# Mutating a helical minibinder against an ANR family regulator

The binder covers a mostly helical surface of the ANR family transcriptional regulator from Budvicia aquatica, where a tryptophan and several alanines lie among charged and polar side chains.

Target sequence: MMSQRVLTWSGSNYSELARVAAEKERAHDWVEAITQWEQAAYMAKFPENRAWATARAEACRHRCAQTRRGLT

Starting binder, 87 residues: DYIEEQVKLVEKLVKQRKKEAKKKPSKEDKEKLINALNLMLEGVADLKEDIKENKDSFSKEVLKDLKKRAKKVEKKIKKIIAKVKAN

In silico complex, binder last:
């Protein structure tokens, strides 16, 4: 089956943005993770998704700030 | 600490998503809910790793509590996913 024209469920902007954000967060790319989580929050239509993305962005901000101040 | 705040938040969000699962969502809403739960599951795995990487920032008692709560939340998310898929 060459079904690449498949009726796809993909294209959820939240889902894709959040997955990329999580990857950046896991890689400790804090600045990019913050950006991606905030964009996911902006695109979220589900209140729980928005709350989650906002929370992860905040976590990344804390990690970013810790890195810049050093841990001393 | 933000880690403690994140544990509290995910516990709260899991309760809210459990309520959404009980509302018998449509097939389309089921897919969105499952996707969001899987992302939260990934995020809890990251939170567990944050707890481990920051173990020296917590007392033994707090560290044990955070690990226990994160593990409990992880189990709850998995149960909700299974319930939504069974509906």
């Amino acid at each position: 089956m060459m079904s690449q024209r498949v009726l796809t469920w993909s294209g959820s902007n939240y889902s894709e943005l959040a997955r990329v954000a999580a990857e950046k967060e896991r890689a400790h790319d804090w600045v990019e993770a913050i950006t991606q989580w905030e964009q996911a929050a902006y695109m979220a239509k589900f209140p729980e998704n928005r709350a989650w993305a906002t929370a992860r962005a905040e976590a990344c901000r804390h990690r970013c700030a810790q890195t810049r101040r050093g841990l001393t | 600490d933000y880690i403690e705040e994140q544990v509290k938040l995910v516990e709260k969000l899991v309760k809210q998503r459990k309520k959404e699962a009980k509302k018998k969502p449509s097939k389309e809403d089921k897919e969105k809910l499952i996707n969001a739960l899987n992302l939260m599951l990934e995020g809890v795995a990251d939170l567990k790793e944050d707890i481990k990487e920051n173990k020296d920032s917590f007392s033994k008692e707090v560290l044990k509590d955070l690990k226990k709560r994160a593990k409990k939340v992880e189990k709850k998310i998995k149960k909700i996913i299974a319930k939504v898929k069974a509906n």

At the start, binder helix 1 runs along the target from Glu48 to His62, while helix 2 reaches target Tyr14, Ala18, Arg19, Arg56 and Arg63. Both touch target Trp52. All structures and binding effects are computed, not measured. Each trial mutates the baseline, meaning the best design so far, and is compared with it.

## Trial 1: S57K

S57K leaves predicted affinity about the same. Binder Ser57, in helix 2, has no stable target contact, and lysine only grazes target Gln66. Binder Asn54 gains a hydrogen bond to Gln66 while binder Glu53 loses its salt bridge to target Arg63, changes that may offset each other. Serine stays.

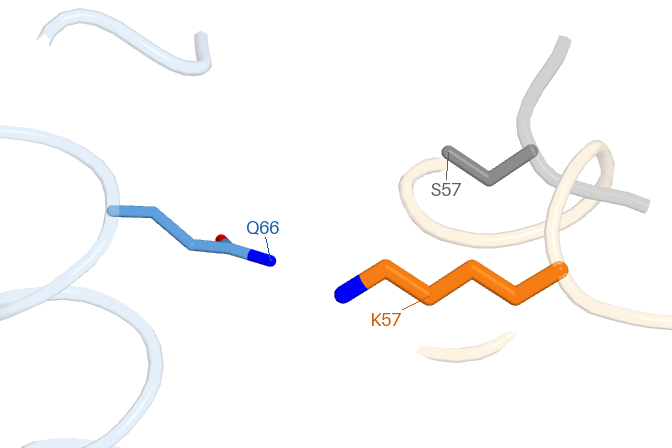
S57K beside target Gln66, with the old side chain in gray, the new one in orange and the target in blue. Each close-up shows one of several predicted models, with close polar atoms joined by dashes; some don't hold up in repeat predictions, and the text doesn't count them.

## Trial 2: A36R/L39M

A36R/L39M is predicted to bind more weakly and is dropped. In baseline helix 2, Ala36 lightly touches target Asn49, and Leu39 rests against target Tyr14, Ala18 and Arg19. The variant cannot be placed reliably, so its contacts are unknown. Arginine may be too large for position 36, but methionine could also contribute.

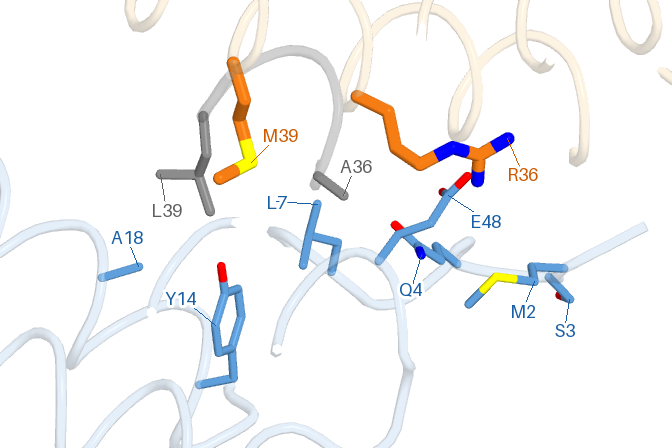
A36R/L39M with target residues including Tyr14, Ala18 and Glu48.

## Trial 3: A36H

With A36H alone, predicted affinity decreases. No dependable binding arrangement emerges for the histidine variant. Alanine's light contact with target Asn49 may mark a space too tight for a ring. The baseline is unchanged.

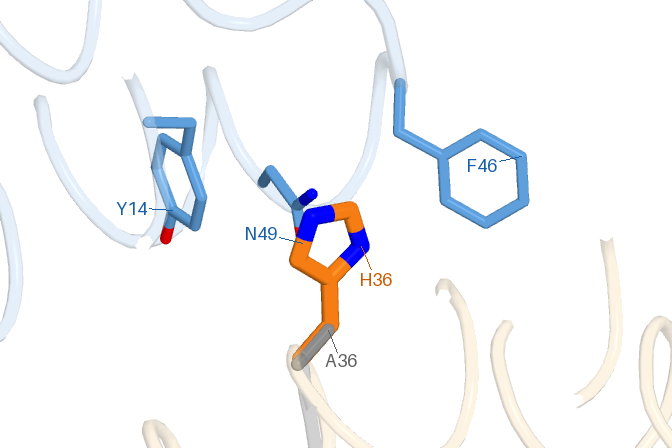
A36H overlaid on the baseline pose, near target Tyr14, Phe46 and Asn49.

## Trial 4: Y2N

Y2N is predicted to impair binding. Binder Tyr2, at the start of helix 1, lies against target Ala59 and His62. Small, polar asparagine probably cannot cover that patch as the ring does, although the variant's placement is uncertain. Tyrosine is retained.

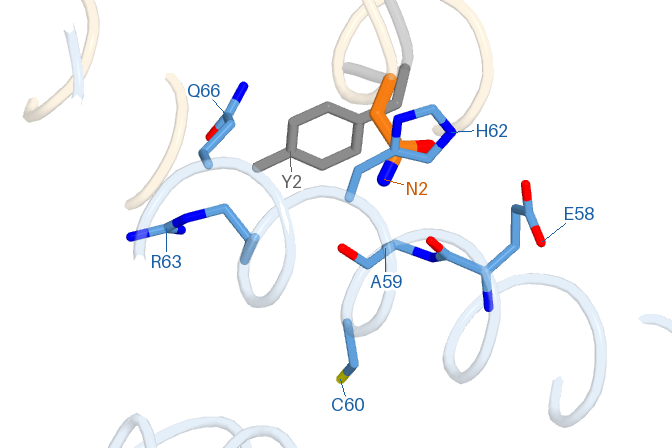
Y2N overlaid on the baseline pose, with target residues including Ala59 and His62.

## Trial 5: R17A/A36Q/L47V

R17A/A36Q/L47V underperforms in silico and is set aside. Baseline Arg17, in helix 1, leans on target Glu48 and hydrogen-bonds to its backbone and to Asn49. Binder Ala36 and Leu47 only brush target Asn49 and Arg56, respectively. Lost hydrogen bonds or added bulk at position 36 could matter, but with three mutations and no trustworthy pose, the cause stays open.

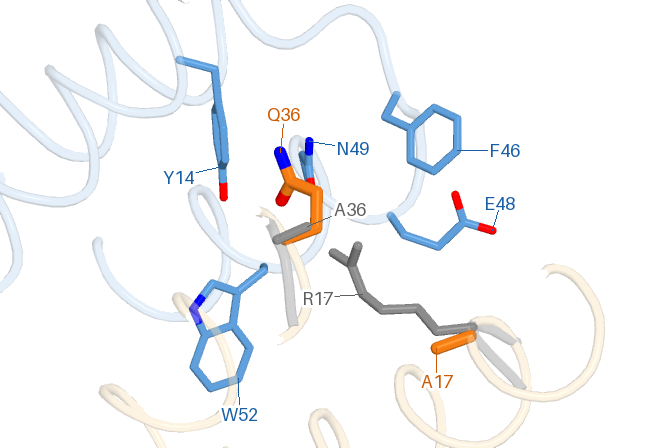
R17A/A36Q overlaid on the baseline pose, with target residues including Glu48 and Asn49.

## Trial 6: Y2L/D46P

The modelled interface deteriorates with Y2L/D46P, so neither mutation is kept. Leucine replaces the ring that meets target Ala59 and His62. Proline removes a like-charge pairing between binder Asp46 and target Glu25, but it lacks a backbone NH and may distort helix 2. The variant's geometry is too uncertain to separate these effects.

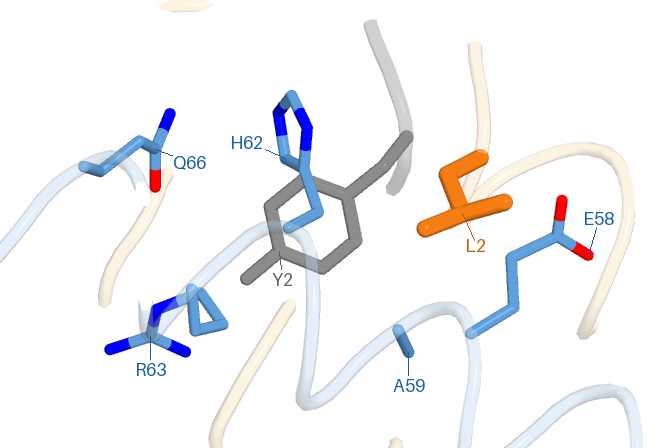
Y2L with target residues including Glu58, Ala59 and His62.

## Trial 7: L13F/E42D/E53K

Predicted affinity decreases for L13F/E42D/E53K, and the baseline stands. Binder Leu13, in helix 1, sits on target Ala51 and Trp52, while Glu42 and Glu53 in helix 2 form salt bridges with target Arg19 and Arg63. The new contacts cannot be assigned. A bulkier ring, a shorter acid and a reversed charge are each plausible causes.

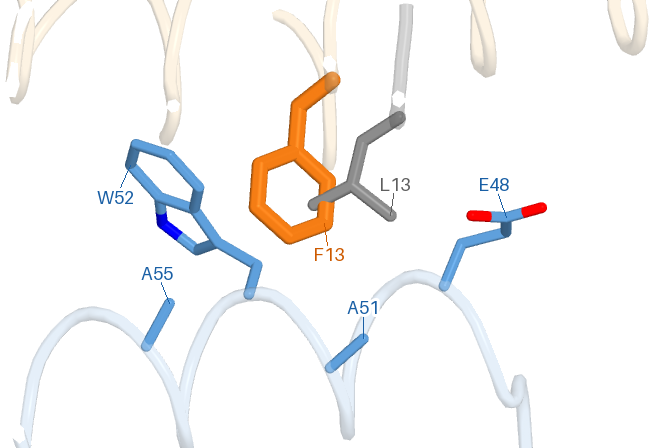
L13F with target Glu48, Ala51, Trp52 and Ala55.

## Trial 8: Q16H

Q16H performs on a par with the baseline in silico and is not adopted. At this helix 1 position, histidine keeps glutamine's packing against target Glu48 and adds a hydrogen bond to it. Binder Asn54 also gains a hydrogen bond to target Gln66, but binder Met40 loses its packing on target Trp52, which may cancel the polar gains.

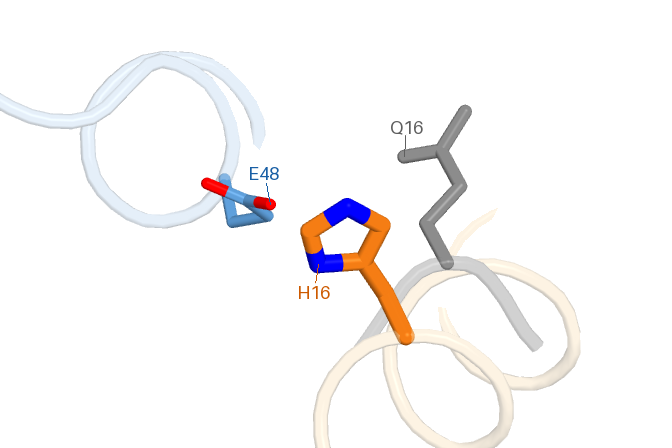
Q16H beside target Glu48.

## Trial 9: Q6R

The Q6R variant is predicted to bind more weakly. Binder Gln6, in helix 1, fits against target Ala55 and hydrogen-bonds to its backbone and to Arg56. The variant has no reliable pose, but a longer, positive side chain beside target Arg56 would plausibly be repelled. Glutamine stays.

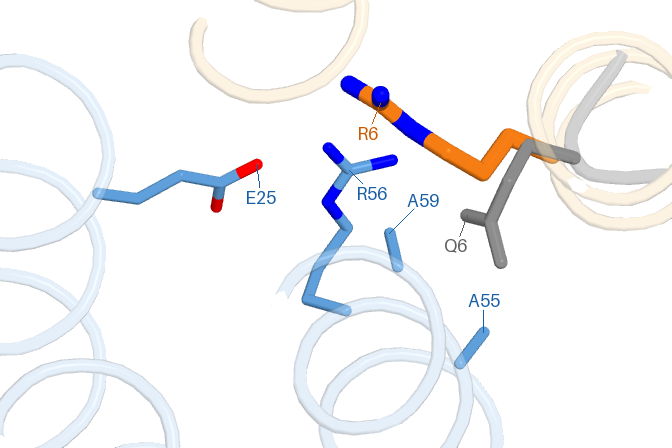
Q6R overlaid on the baseline pose, near target Glu25, Ala55, Arg56 and Ala59.

## Trial 10: V10M

V10M underperforms in silico and is discarded. Binder Val10, in helix 1, sits directly against target Trp52. Methionine is also hydrophobic, so its length or flexibility is the likelier problem, though its contacts remain unresolved.

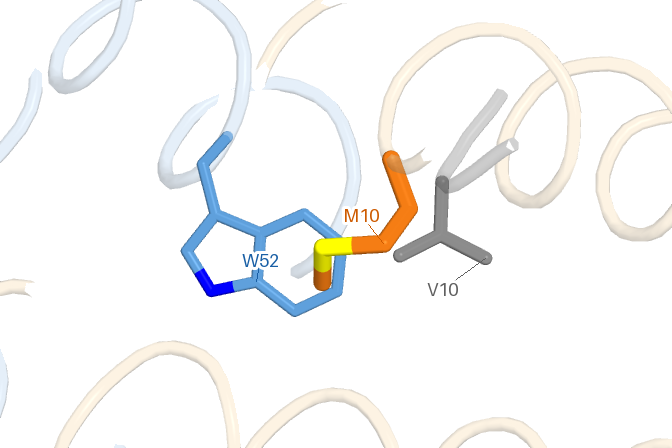
V10M beside target Trp52.

## Trial 11: V10Y/N35H

V10Y/N35H is predicted to impair binding, leaving the starting design as the baseline. Binder Asn35, in helix 2, only skims target Ser15, whereas Val10 packs against target Trp52. Crowding by tyrosine would agree with the V10M result, but the variant cannot be positioned with confidence and histidine may share the blame.

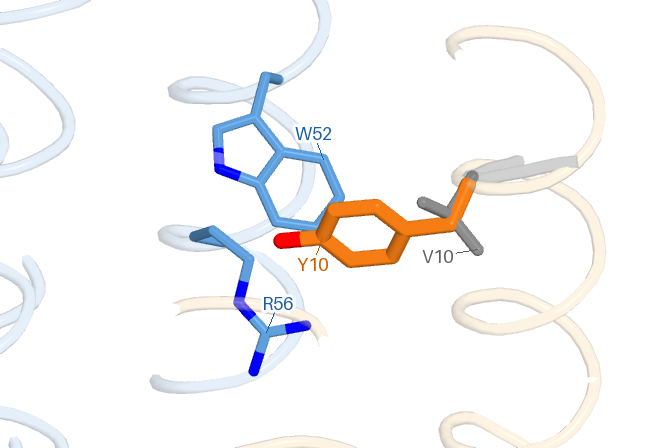
V10Y overlaid on the baseline pose, near target Trp52 and Arg56.

## Trial 12: R17F/N35D/L39I

With R17F/N35D/L39I, predicted affinity increases, and this variant becomes the baseline. Binder Phe17 still lies against target Glu48, without arginine's hydrogen bonds. Binder Asp35, like the asparagine before it, only skims target Ser15. Binder Ile39 covers target Ser15 and Ala18, where leucine covers Tyr14, Ala18 and Arg19.

The contacts do not readily explain the gain. A better nonpolar fit or an added negative charge near target Arg19 may help, but no single mutation can be credited.

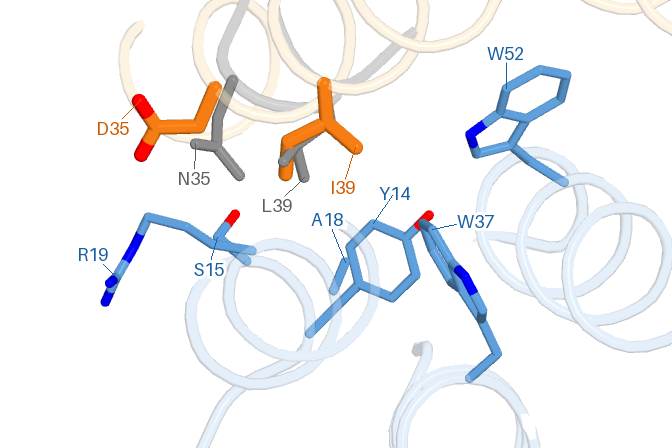
N35D/L39I with target residues including Ser15, Ala18 and Arg19.

## Trial 13: L13D/F17H/A36S

The modelled interface deteriorates sharply with L13D/F17H/A36S, and the set is rejected. In the baseline, Leu13 contacts target Glu48, Ala51 and Trp52, Phe17 meets Glu48, and Ala36 grazes Asn49. The variant finds no convincing pose. Asp13 is a likely liability, since it would bring a negative charge onto a nonpolar patch next to a target acid.

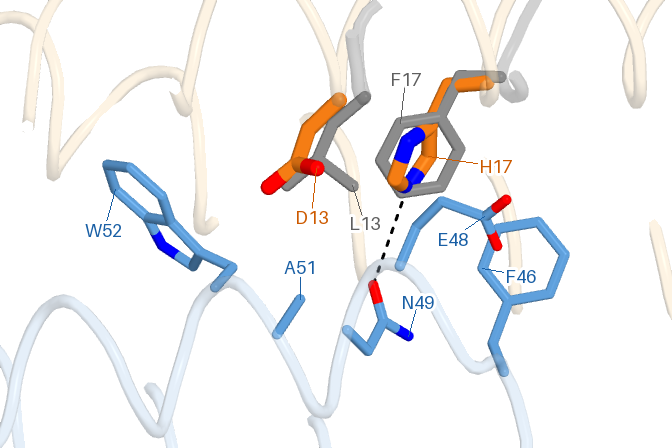
L13D/F17H with target residues including Glu48, Ala51 and Trp52.

## Trial 14: A36S

A36S alone is predicted to bind more tightly and joins the baseline. Serine turns alanine's light touch on target Asn49 into a hydrogen bond. Its small hydroxyl seems to fit where histidine, and perhaps arginine and glutamine, do not. The result also suggests that the loss in trial 13 comes from L13D, F17H or both.

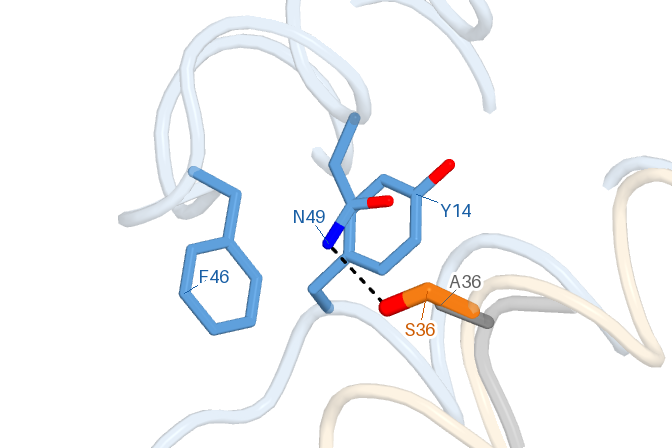
A36S with target Tyr14, Phe46 and Asn49.

## Trial 15: L13I/N54D

L13I/N54D outperforms the baseline in silico, and both mutations carry forward. Binder Ile13 keeps the hydrophobic contact with target Ala51 and Trp52 but no longer packs against Glu48. In helix 2, Asp54 just reaches target Gln66, whereas asparagine has no lasting contact.

Elsewhere, binder Gln6 gains packing against target Ala59, and binder Asp35 hydrogen-bonds to target Ser15. This suggests a small reseating of the binder, which either mutation could cause.

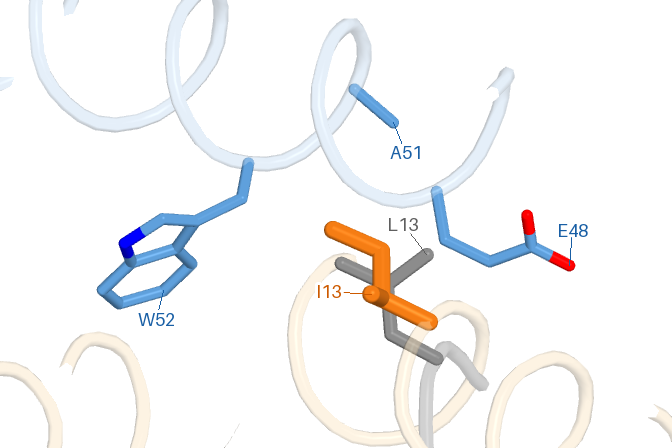
L13I with target Glu48, Ala51 and Trp52.

## Trial 16: L9F/K23H

L9F/K23H is predicted to improve binding and becomes the baseline. In helix 1, Leu9 hardly reaches target Ala55, whereas Phe9 packs against it. Position 23 has no stable target contact with either side chain, so the ring is the likelier contributor, though it is not tested alone. Binder Glu20 also gains packing against target Glu48, while binder Gln6 loses its hydrogen bond to the Ala55 backbone.

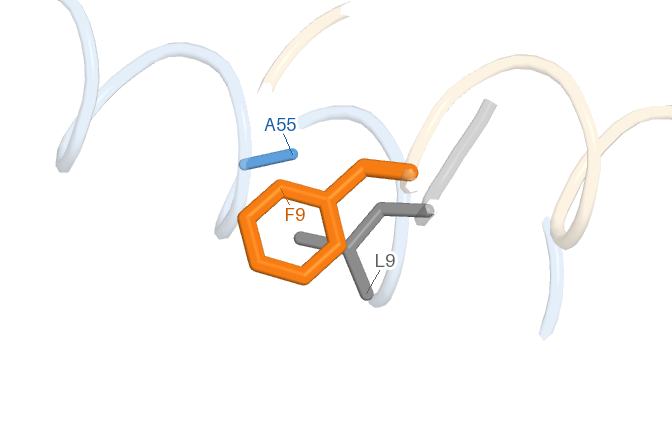
L9F beside target Ala55.

## Trial 17: D46M/E53A

Predicted affinity decreases steeply with D46M/E53A, and neither mutation is kept. In this baseline, binder Asp46 forms a salt bridge with target Arg26. Methionine lies against target Glu25 and Arg26 but cannot pair with the charge. Binder Glu42 also loses its bridge to Arg26, and binder Glu20 its packing on target Glu48. Position 53 has no steady contact before or after, so the lost bridges are the likeliest cause.

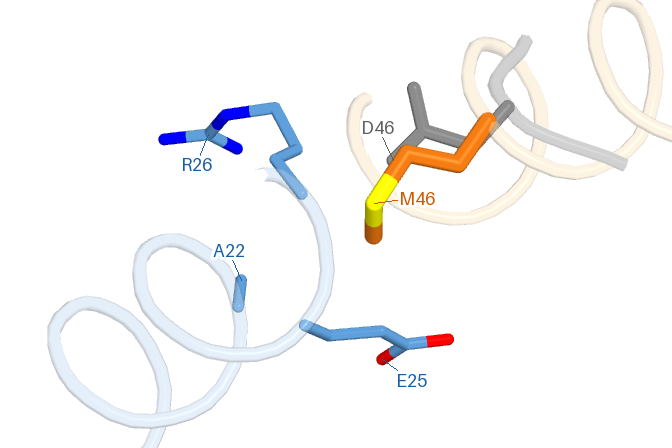
D46M with target Ala22, Glu25 and Arg26.

## Final design: L9F/L13I/R17F/K23H/N35D/A36S/L39I/N54D

The best design comes from trial 16. It has a confidently modelled interface and is predicted to bind far more tightly than the start.

Final sequence: DYIEEQVKFVEKIVKQFKKEAKHKPSKEDKEKLIDSLNIMLEGVADLKEDIKEDKDSFSKEVLKDLKKRAKKVEKKIKKIIAKVKAN

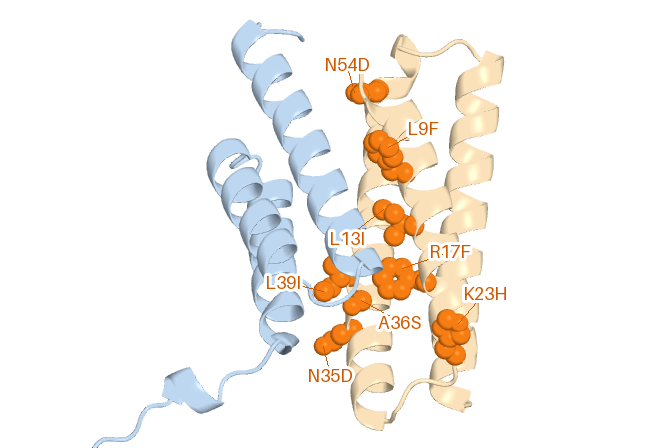
The final complex, with the target in pale blue, the binder in pale orange and side chains that differ from the start as orange spheres.

## What this target wants from a binder

The predictions favor a hydrophobic center, with binder Val10, Ile13 and Met40 around target Trp52 and binder Phe9 on target Ala55. Aromatic rings flank it, with binder Tyr2 against target Glu58, Ala59 and His62, and binder Phe17 against target Glu48. Neutral Gln6 on the binder hydrogen-bonds to target Arg56.

On helix 2, they favor small, polar Ser36 facing target Asn49, the only gain isolated to one mutation, and branched Ile39 on target Ser15, Ala18 and Arg19. Binder acids match the target's arginines: Asp35 with Arg19, Glu42 and Asp46 with Arg26, and Asp50 with Arg63.

Single mutations predict weaker binding for asparagine at binder position 2, arginine at 6, methionine at 10 and histidine at 36. With less certainty, the computed results for combined mutations also argue against a charge or ring at position 13 and against removing the acid at 46.